Designing a minibinder for a RimJ/RimL acetyltransferase

The target was a protein N-acetyltransferase of the RimJ/RimL family from Lachnospiraceae, or possibly one domain of it.

Target sequence: MNHNFVAENDKIRIKPMTDEESEQYRLLRNRKDNAPFFFTSITITKEMQRKWFEKYLCDDSQLMFSIYEKATDAFIGGVSIYGVNTKKGEAEVGRIIIDKEIASGKYYGAQSIELVSEVAKNELGLKSLYASIYSSNIPSLKAFRDAGYKDEEIKDNITKVRIEL

Starting minibinder: QSLREEAVDAGVFHIEKDYPPGMDALGIDSKELRRAAEEFYDSFVKNRGEPKSLEEFAGAFARRLAELAKKAR

A model of the two together, with the target as the first chain:
């Protein structure tokens, strides 16, 4: 959706993803070292990105955020709130990509999750957020747990976590 | 089958939780995606036997979808 929500702490800030920043995000997502823990995913072309982003701007159920490191003013990745359900007062958090070359060991994943949780509470008025994560993806599970999310369900290879806002 | 259902779930989850422009390019909804994963699993087992891991299957399914997306352009 075309939104204007921002949040920050002392290390990072999140802002609405622009079209230009969506290209930077696409490149990070296509890199194997920033992809989910599987080695192979669909390669996103510029055309695919442009078509999706046009629809995204008109879709009030999704928010994309760019993440910046404040010390360097560098784009370091993105995060999303999606599947916004105003009737249930909930949404999913995901599409988290952090540039490992810049952010390794700096815990920006958990901080980004905390900041989008603040946006969901303060700007969207949501009651809860959830995420579904491969149970073998220990770094992602740690990031969500450090952000205050609790295990809700473990089924097969997938752990679902939730935070009450 | 438990293994078949687990592999299909892993393949679908891998695609649905990935960044969506690729799935949009396929023009496939969630029900069609699951059916495609089931058909691919049956073909995979017929040609290669049971997958060595859920990761192997999910990766192979994603590569198959990437080829389909390329041809659909």
């Amino acid at each position: 959706m075309n939104h204007n929500f921002v949040a920050e702490n002392d290390k990072i800030r999140i802002k609405p993803m622009t079209d230009e920043e969506s290209e930077q995000y696409r490149l990070l997502r296509n890199r194997k070292d920033n992809a989910p823990f599987f080695f192979t995913s669909i390669t996103i072309t510029k055309e695919m990105q442009r078509k999706w982003f046009e629809k995204y701007l008109c879709d009030d159920s999704q928010l994309m955020f760019s993440i910046y490191e404040k010390a360097t003013d560098a784009f370091i990745g993105g995060v999303s709130i999606y599947g916004v359900n105003t009737k249930k007062g909930e949404a999913e958090v995901g599409r988290i990509i952090i540039d490992k070359e810049i952010a390794s060991g700096k815990y920006y994943g958990a901080q980004s999750i905390e900041l989008v949780s603040e946006v969901a509470k303060n700007e969207l008025g949501l009651k809860s957020l959830y995420a579904s994560i491969y149970s073998s993806n220990i770094p992602s599970l740690k990031a969500f747990r450090d952000a205050g999310y609790k295990d809700e369900e473990i089924k097969d290879n997938i752990t679902k976590v939730r935070i009450e806002l | 089958q438990s293994l078949r259902e687990e592999a299909v779930d892993a393949g679908v989850f891998h695609i649905e939780k990935d960044y969506p422009p690729g799935m949009d390019a396929l023009g496939i909804d969630s029900k069609e995606l699951r059916r495609a994963a089931e058909e691919f699993y049956d073909s995979f087992v017929k040609n290669r036997g049971e997958p060595k891991s859920l990761e192997e299957f999910a990766g192979a399914f994603a590569r198959r979808l990437a080829e389909l997306a390329k041809k659909a352009r």

Nothing here was measured experimentally; all structures and effects on binding are computational predictions.

The first step made two binder mutations, P20G in helix 1 and A66S in helix 3, and predicted affinity fell sharply. P20 had rested against the target's W52 and R95, and A66 against its I42. The mutant could not be placed with confidence. Lost nonpolar contact and a floppier backbone were plausible causes, though neither mutation was isolated. The starting design remained the template, the best so far and the basis for the next step.

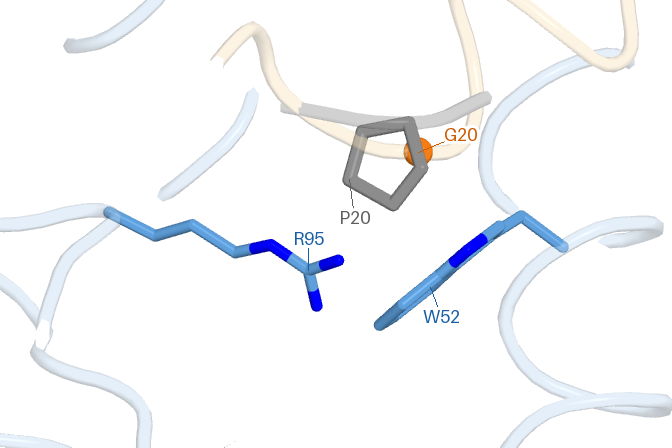
P20G beside the target's W52 and R95, with the old side chain in gray, the new one in orange and target residues in blue. The close-ups each come from a single predicted structure, whose polar contacts are dashed; a bond that most other predictions lack is treated as absent in the text.

Step 2, E55I in helix 3, ranked lower and was dropped. The glutamate had only grazed the target's F39, and the mutant had no reliable pose, so contacts did not explain the result. Isoleucine branches close to the backbone and may have suited the helix less well.

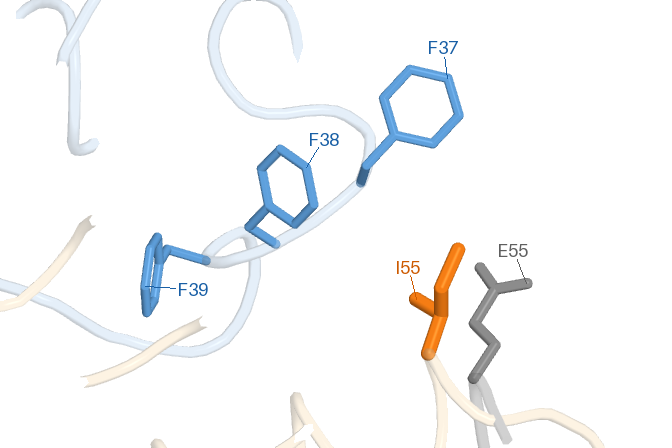
E55I near the target's F37, F38 and F39.

Step 3 paired E6R in helix 1 with R73E at the binder's C terminus, and predicted affinity rose greatly. Both original residues had faced like charges: E6 was near the target's D156, whereas R73 differed in forming a salt bridge with the target's E47.

Afterward, R6 made a salt bridge with D156, and E73 lay against the target's T45. The binder's Q1 also gained a hydrogen bond to target K155, and its L54 met D156. Turning repulsion into attraction was the likeliest benefit, although E6R was not tested alone. This design became the template.

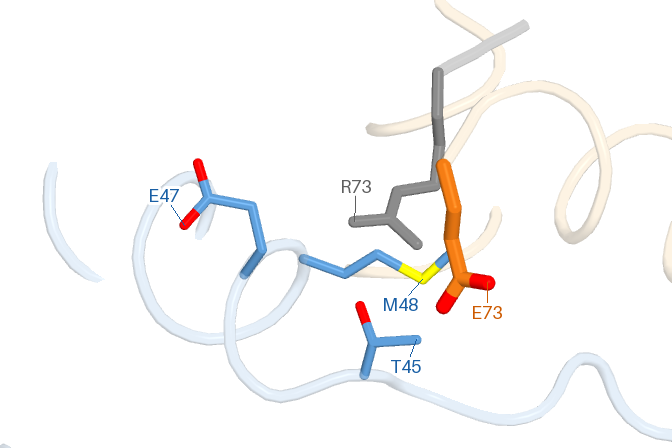
R73E with the target's T45, E47 and M48.

In step 4, Y19M in helix 1 and A62Q in helix 3 were predicted to destabilize the complex. Y19 had nestled among the target's Y25, R29, Q49, W52 and M64, hydrogen bonding to Q49. Methionine kept part of that packing and reached target R95, but lost R29 and Q49. Binder position 62 traded the target's T40 for F39. Losing the tyrosine's ring and hydroxyl may have mattered; neither mutation was kept.

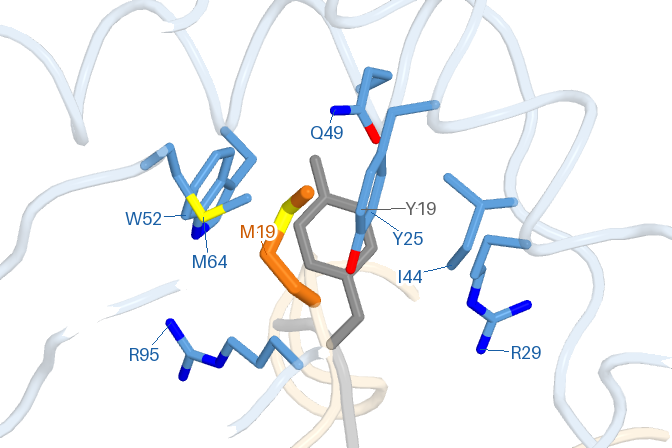
Y19M among the target's Y25, R29, Q49, W52, M64 and R95.

Step 5 introduced P21F and A66W, which ranked far lower. The compact P21 in helix 1 had fitted against the target's I44, M48, Q49 and W52, whereas phenylalanine retained only I44 and W52. W66 kept the target's I42 and reached M48, while the binder's A25 lost its packing there. The large rings may have crowded a surface that smaller residues already fitted. The template stayed the same.

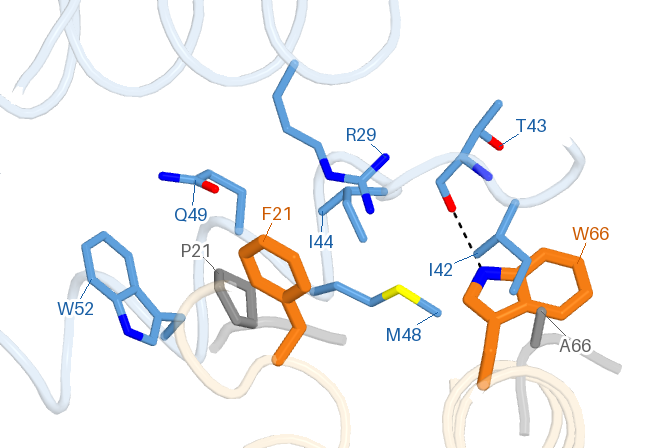
P21F and A66W with the target's I42, I44, M48, Q49 and W52.

With F13H and A25G, both in helix 1, step 6 was much less likely to bind, by the model, and was set aside. F13 had covered the target's S132, Y134 and I158; histidine hydrogen bonded to its E92 instead. Glycine barely reached target M48, where alanine had packed. The binder shifted, and its K17 lost a salt bridge to E92. Either loss of nonpolar contact could have contributed.

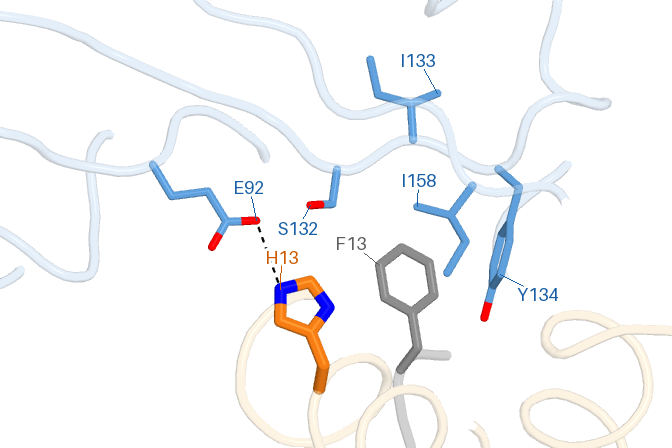
F13H near the target's E92, S132, Y134 and I158.

Step 7 combined Y19F with the loop mutation I28A, a pair expected to hurt binding. Without its hydroxyl, residue 19 lost the hydrogen bond to the target's Q49, and the ring moved over to target I42, I44 and M48. Neither residue at binder position 28 touched the target consistently, so any cost there was probably indirect, perhaps through the binder's own fold. The pair was discarded.

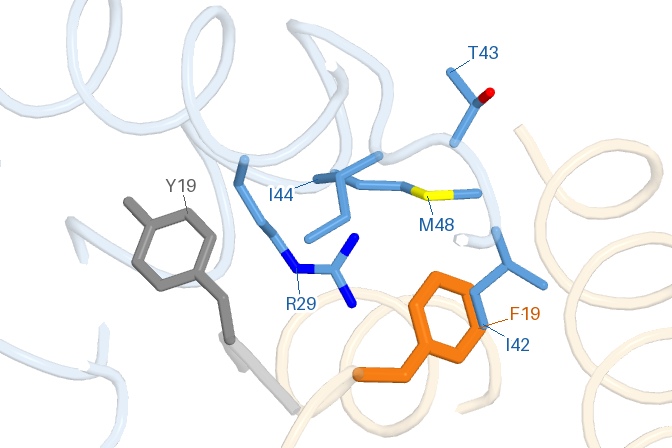
Y19F by the target's R29, I42, I44 and M48, with the old binder overlaid on the new pose.

Step 8 tried Y19F with G59D in helix 3, and predicted affinity was essentially unchanged. F19 again settled on the target's I42, I44 and M48. Where G59 had made no steady contact, aspartate hydrogen bonded to the side chain and backbone of target T40. Those bonds may have offset a cost of Y19F, or I28A may have caused the previous drop. The step 3 template was retained.

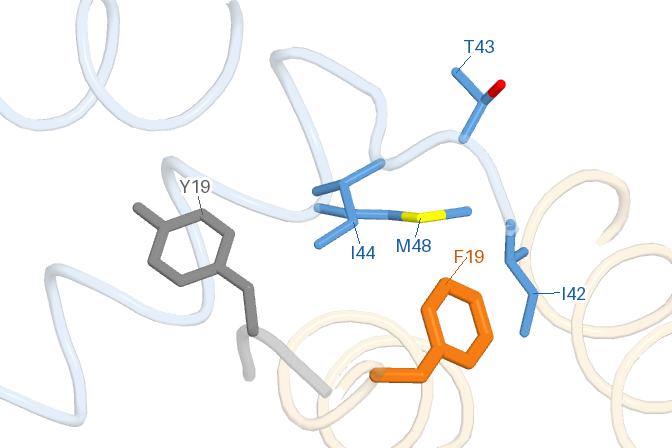
Y19F by the target's I42, T43, I44 and M48, with the old binder superimposed on the new pose.

H14F and P21R, both in helix 1, ranked lower in step 9 and were not adopted. H14 had touched the target's F38 and hydrogen bonded to its Y134; phenylalanine, unable to make that bond, turned to F39 and I42. R21 kept the target's I44 and W52 and hydrogen bonded to Q49, but left M48. Both replacements for P21 had now lost M48, hinting that proline's shape suited this patch.

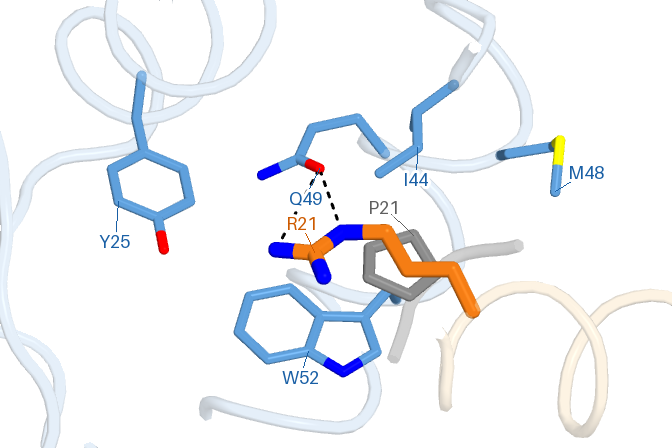
P21R with the target's I44, M48, Q49 and W52.

Step 10 made F13I and D24Y in helix 1, and predicted affinity fell steeply. F13 had lain across the target's S132, Y134 and I158, while D24 had touched its W52 and formed a salt bridge with K55. No dependable structure emerged for the mutant complex, so the cause was unclear, though isoleucine could hardly reproduce a flat aromatic face. The template did not change.

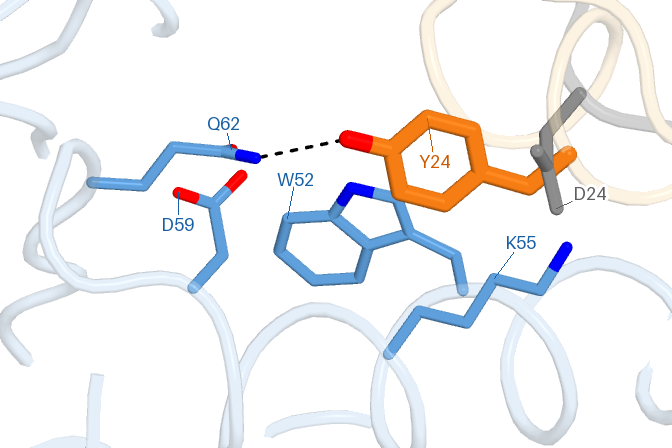
D24Y near the target's W52, K55, D59 and Q62.

Step 11, E73Q, ranked about level with the template and was not carried forward. The binder's terminal residue moved from the target's T45 to its M48. A negative charge therefore seemed unnecessary here, consistent with E6R having supplied much of the gain in step 3.

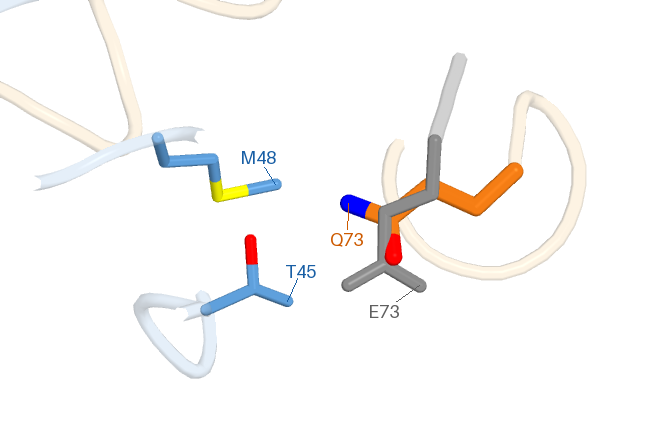
E73Q beside the target's T45 and M48.

In step 12, E55L was predicted to destabilize the complex. The glutamate had no persistent target contact, while leucine packed against the target's F38 and Y134. Elsewhere, binder K17 lost its packing on target E92, and binder Y19 left target M64. Leucine suits helices, so branching could not explain both this result and E55I; the position may simply have preferred a polar residue. E55 stayed.

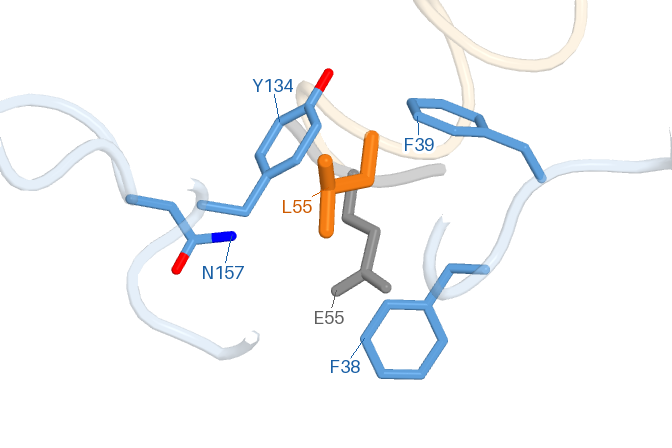
E55L with the target's F38, F39, Y134 and N157.

Step 13 tested F13Y alone, and predicted affinity fell. Tyrosine hydrogen bonded to the target's E92 and the backbone of S132, but gave up the packing on Y134 and I158. The binder's Y19 also left target Y25 and R29. The hydroxyl apparently drew the ring out of its nonpolar seat, at a cost the new bonds did not repay. F13 was kept.

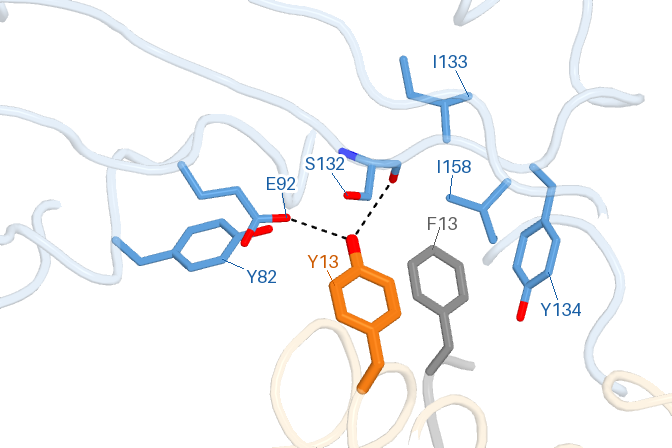
F13Y among the target's E92, S132, Y134 and I158.

G22E in helix 1 and A69M in helix 3 made step 14 far less likely to bind, by the model. G22 had skimmed the target's I42, I44 and M48, and A69 had sat against I42. The mutant's placement was too uncertain to interpret. A charge beside that hydrophobic patch, or a long methionine where alanine fitted, could have been responsible. Both were dropped.

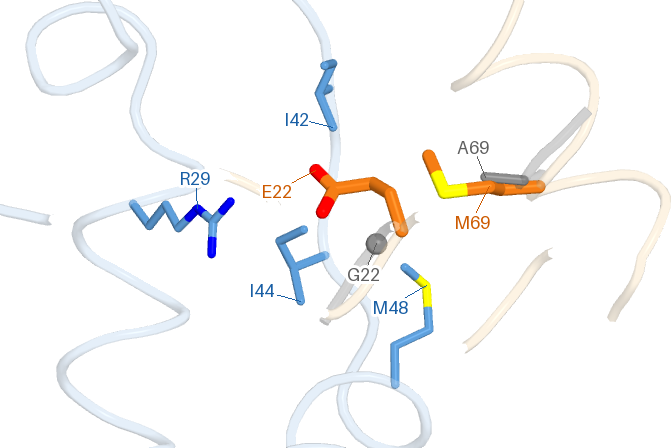
G22E and A69M near the target's R29, I42, I44 and M48.

Step 15, D24A, was predicted to stabilize the complex. Alanine gave up the salt bridge to the target's K55 but stayed against W52. Other contacts rearranged: binder H14 reached target P36, E16 made a backbone hydrogen bond to target R95, and K17 bonded to target Y82, while Y19 left the target's Y25 and R29. A small, helix-favoring residue beside tryptophan may have been worth more than the charge pair. This became the template.

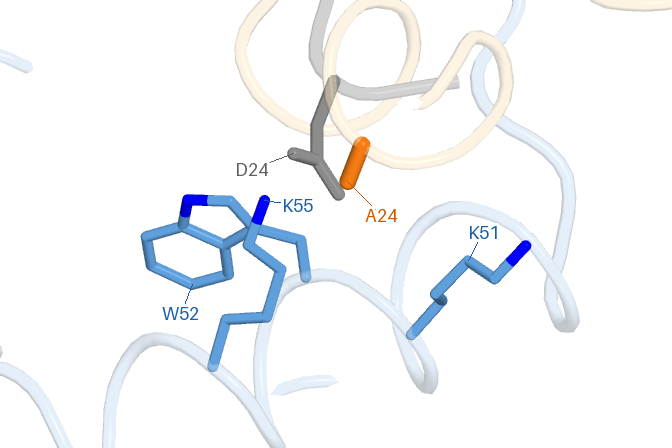
D24A with the target's K51, W52 and K55.

Step 16 applied A25G to the new template, ranked far lower and was rejected. Alanine had only brushed the target's M48 and K51, and glycine still brushed M48, so local contacts explained little. Further off, backbone hydrogen bonds from binder E16 and D18 to target R95 and R29 disappeared. Glycine may have loosened helix 1, which could also have contributed in step 6.

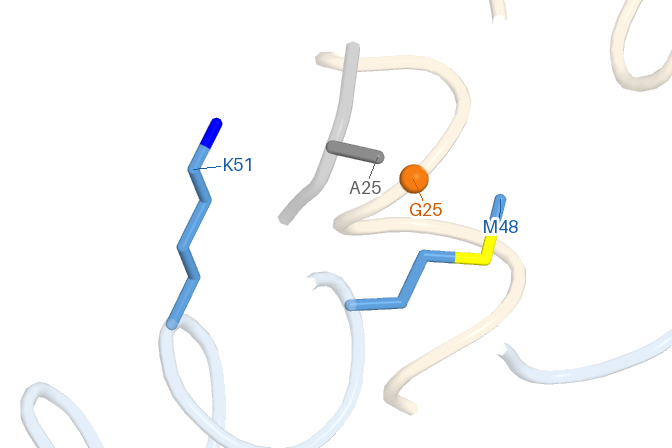
A25G beside the target's M48 and K51.

In step 17, P20F and G22V together raised predicted affinity. In this template P20 had touched only the target's W52; phenylalanine also reached R95, and aromatic rings pack well against both tryptophan and arginine. V22 lightly touched target I44 and M48, and binder A25 packed on M48 again. Binder K17 and D18 lost their salt bridges to target E92 and R29, suggesting that nonpolar fit outweighed them. The mutations' separate effects were unknown, and both entered the template.

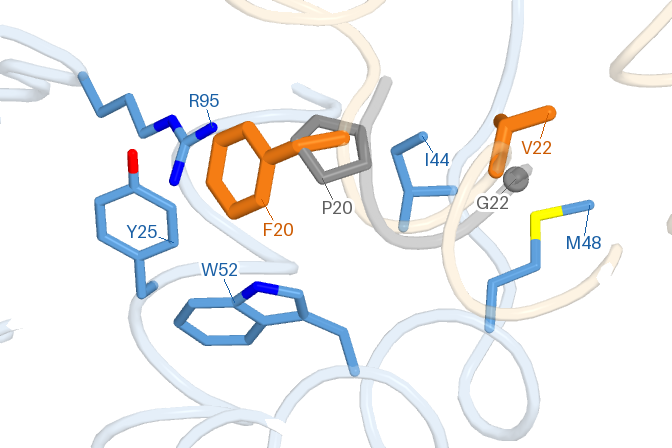
P20F and G22V with the target's I44, M48, W52 and R95.

Step 18 combined A24Q in helix 1 with K70V in helix 3 and was expected to hurt binding badly. Q24 spread across the target's K51, W52 and K55, but lacked alanine's backbone hydrogen bond to K55. K70 had rested on target T45, whereas valine scarcely reached M48. Binder P21 and A25 also lost target Q49 and M48, respectively. Extra bulk at 24 or lost reach at 70 may have unsettled the fit, and neither was kept.

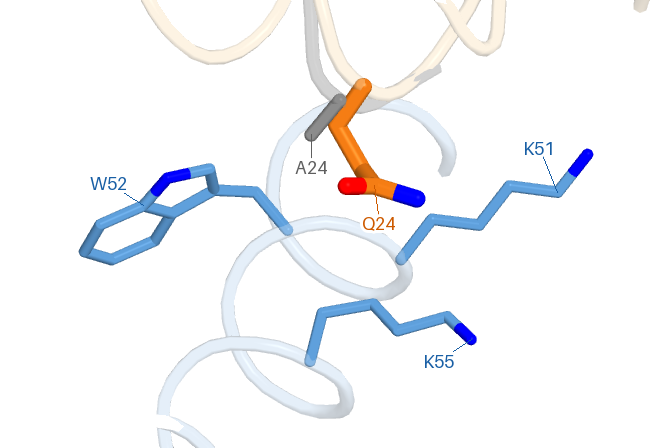
A24Q against the target's K51, W52 and K55.

The best design overall came from step 17. It carried E6R, P20F, G22V, D24A and R73E, ranked far higher than the start, and had a confidently predicted interface.

Final sequence: QSLRERAVDAGVFHIEKDYFPVMAALGIDSKELRRAAEEFYDSFVKNRGEPKSLEEFAGAFARRLAELAKKAE

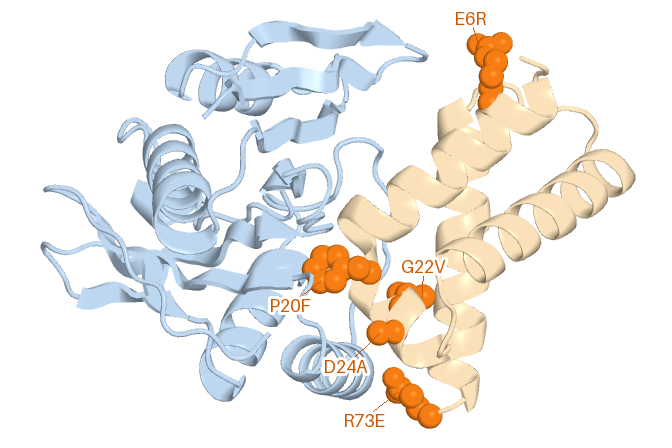
The whole final complex, with the target in pale blue, the binder in pale orange and side chains that differ from the start as orange spheres.

The predictions favored a binder whose helix 1 carried most of the interface through nonpolar fit. That meant phenylalanine at 13 against the target's S132, Y134 and I158, an aromatic ring at 20 against its W52 and R95, and Y19, P21 and V22 around its hydrophobic I42, I44 and M48. Alanine suited binder positions 24 and 25. Among polar residues, the favored design placed arginine at 6 opposite target D156, histidine at 14 by target Y134, and K70 and E73 by target T45, although glutamine did about as well at 73.

Single mutations argued against tyrosine at binder position 13, glycine at 25, and isoleucine or leucine at 55. Paired mutations argued, less certainly, against glycine at 20, a negative charge at 6 or 22, and bulky residues at 21, 24, 66 and 69. Overall, the predictions favored snug packing on this target, and extra hydrogen bonds or salt bridges were no dependable substitute for it.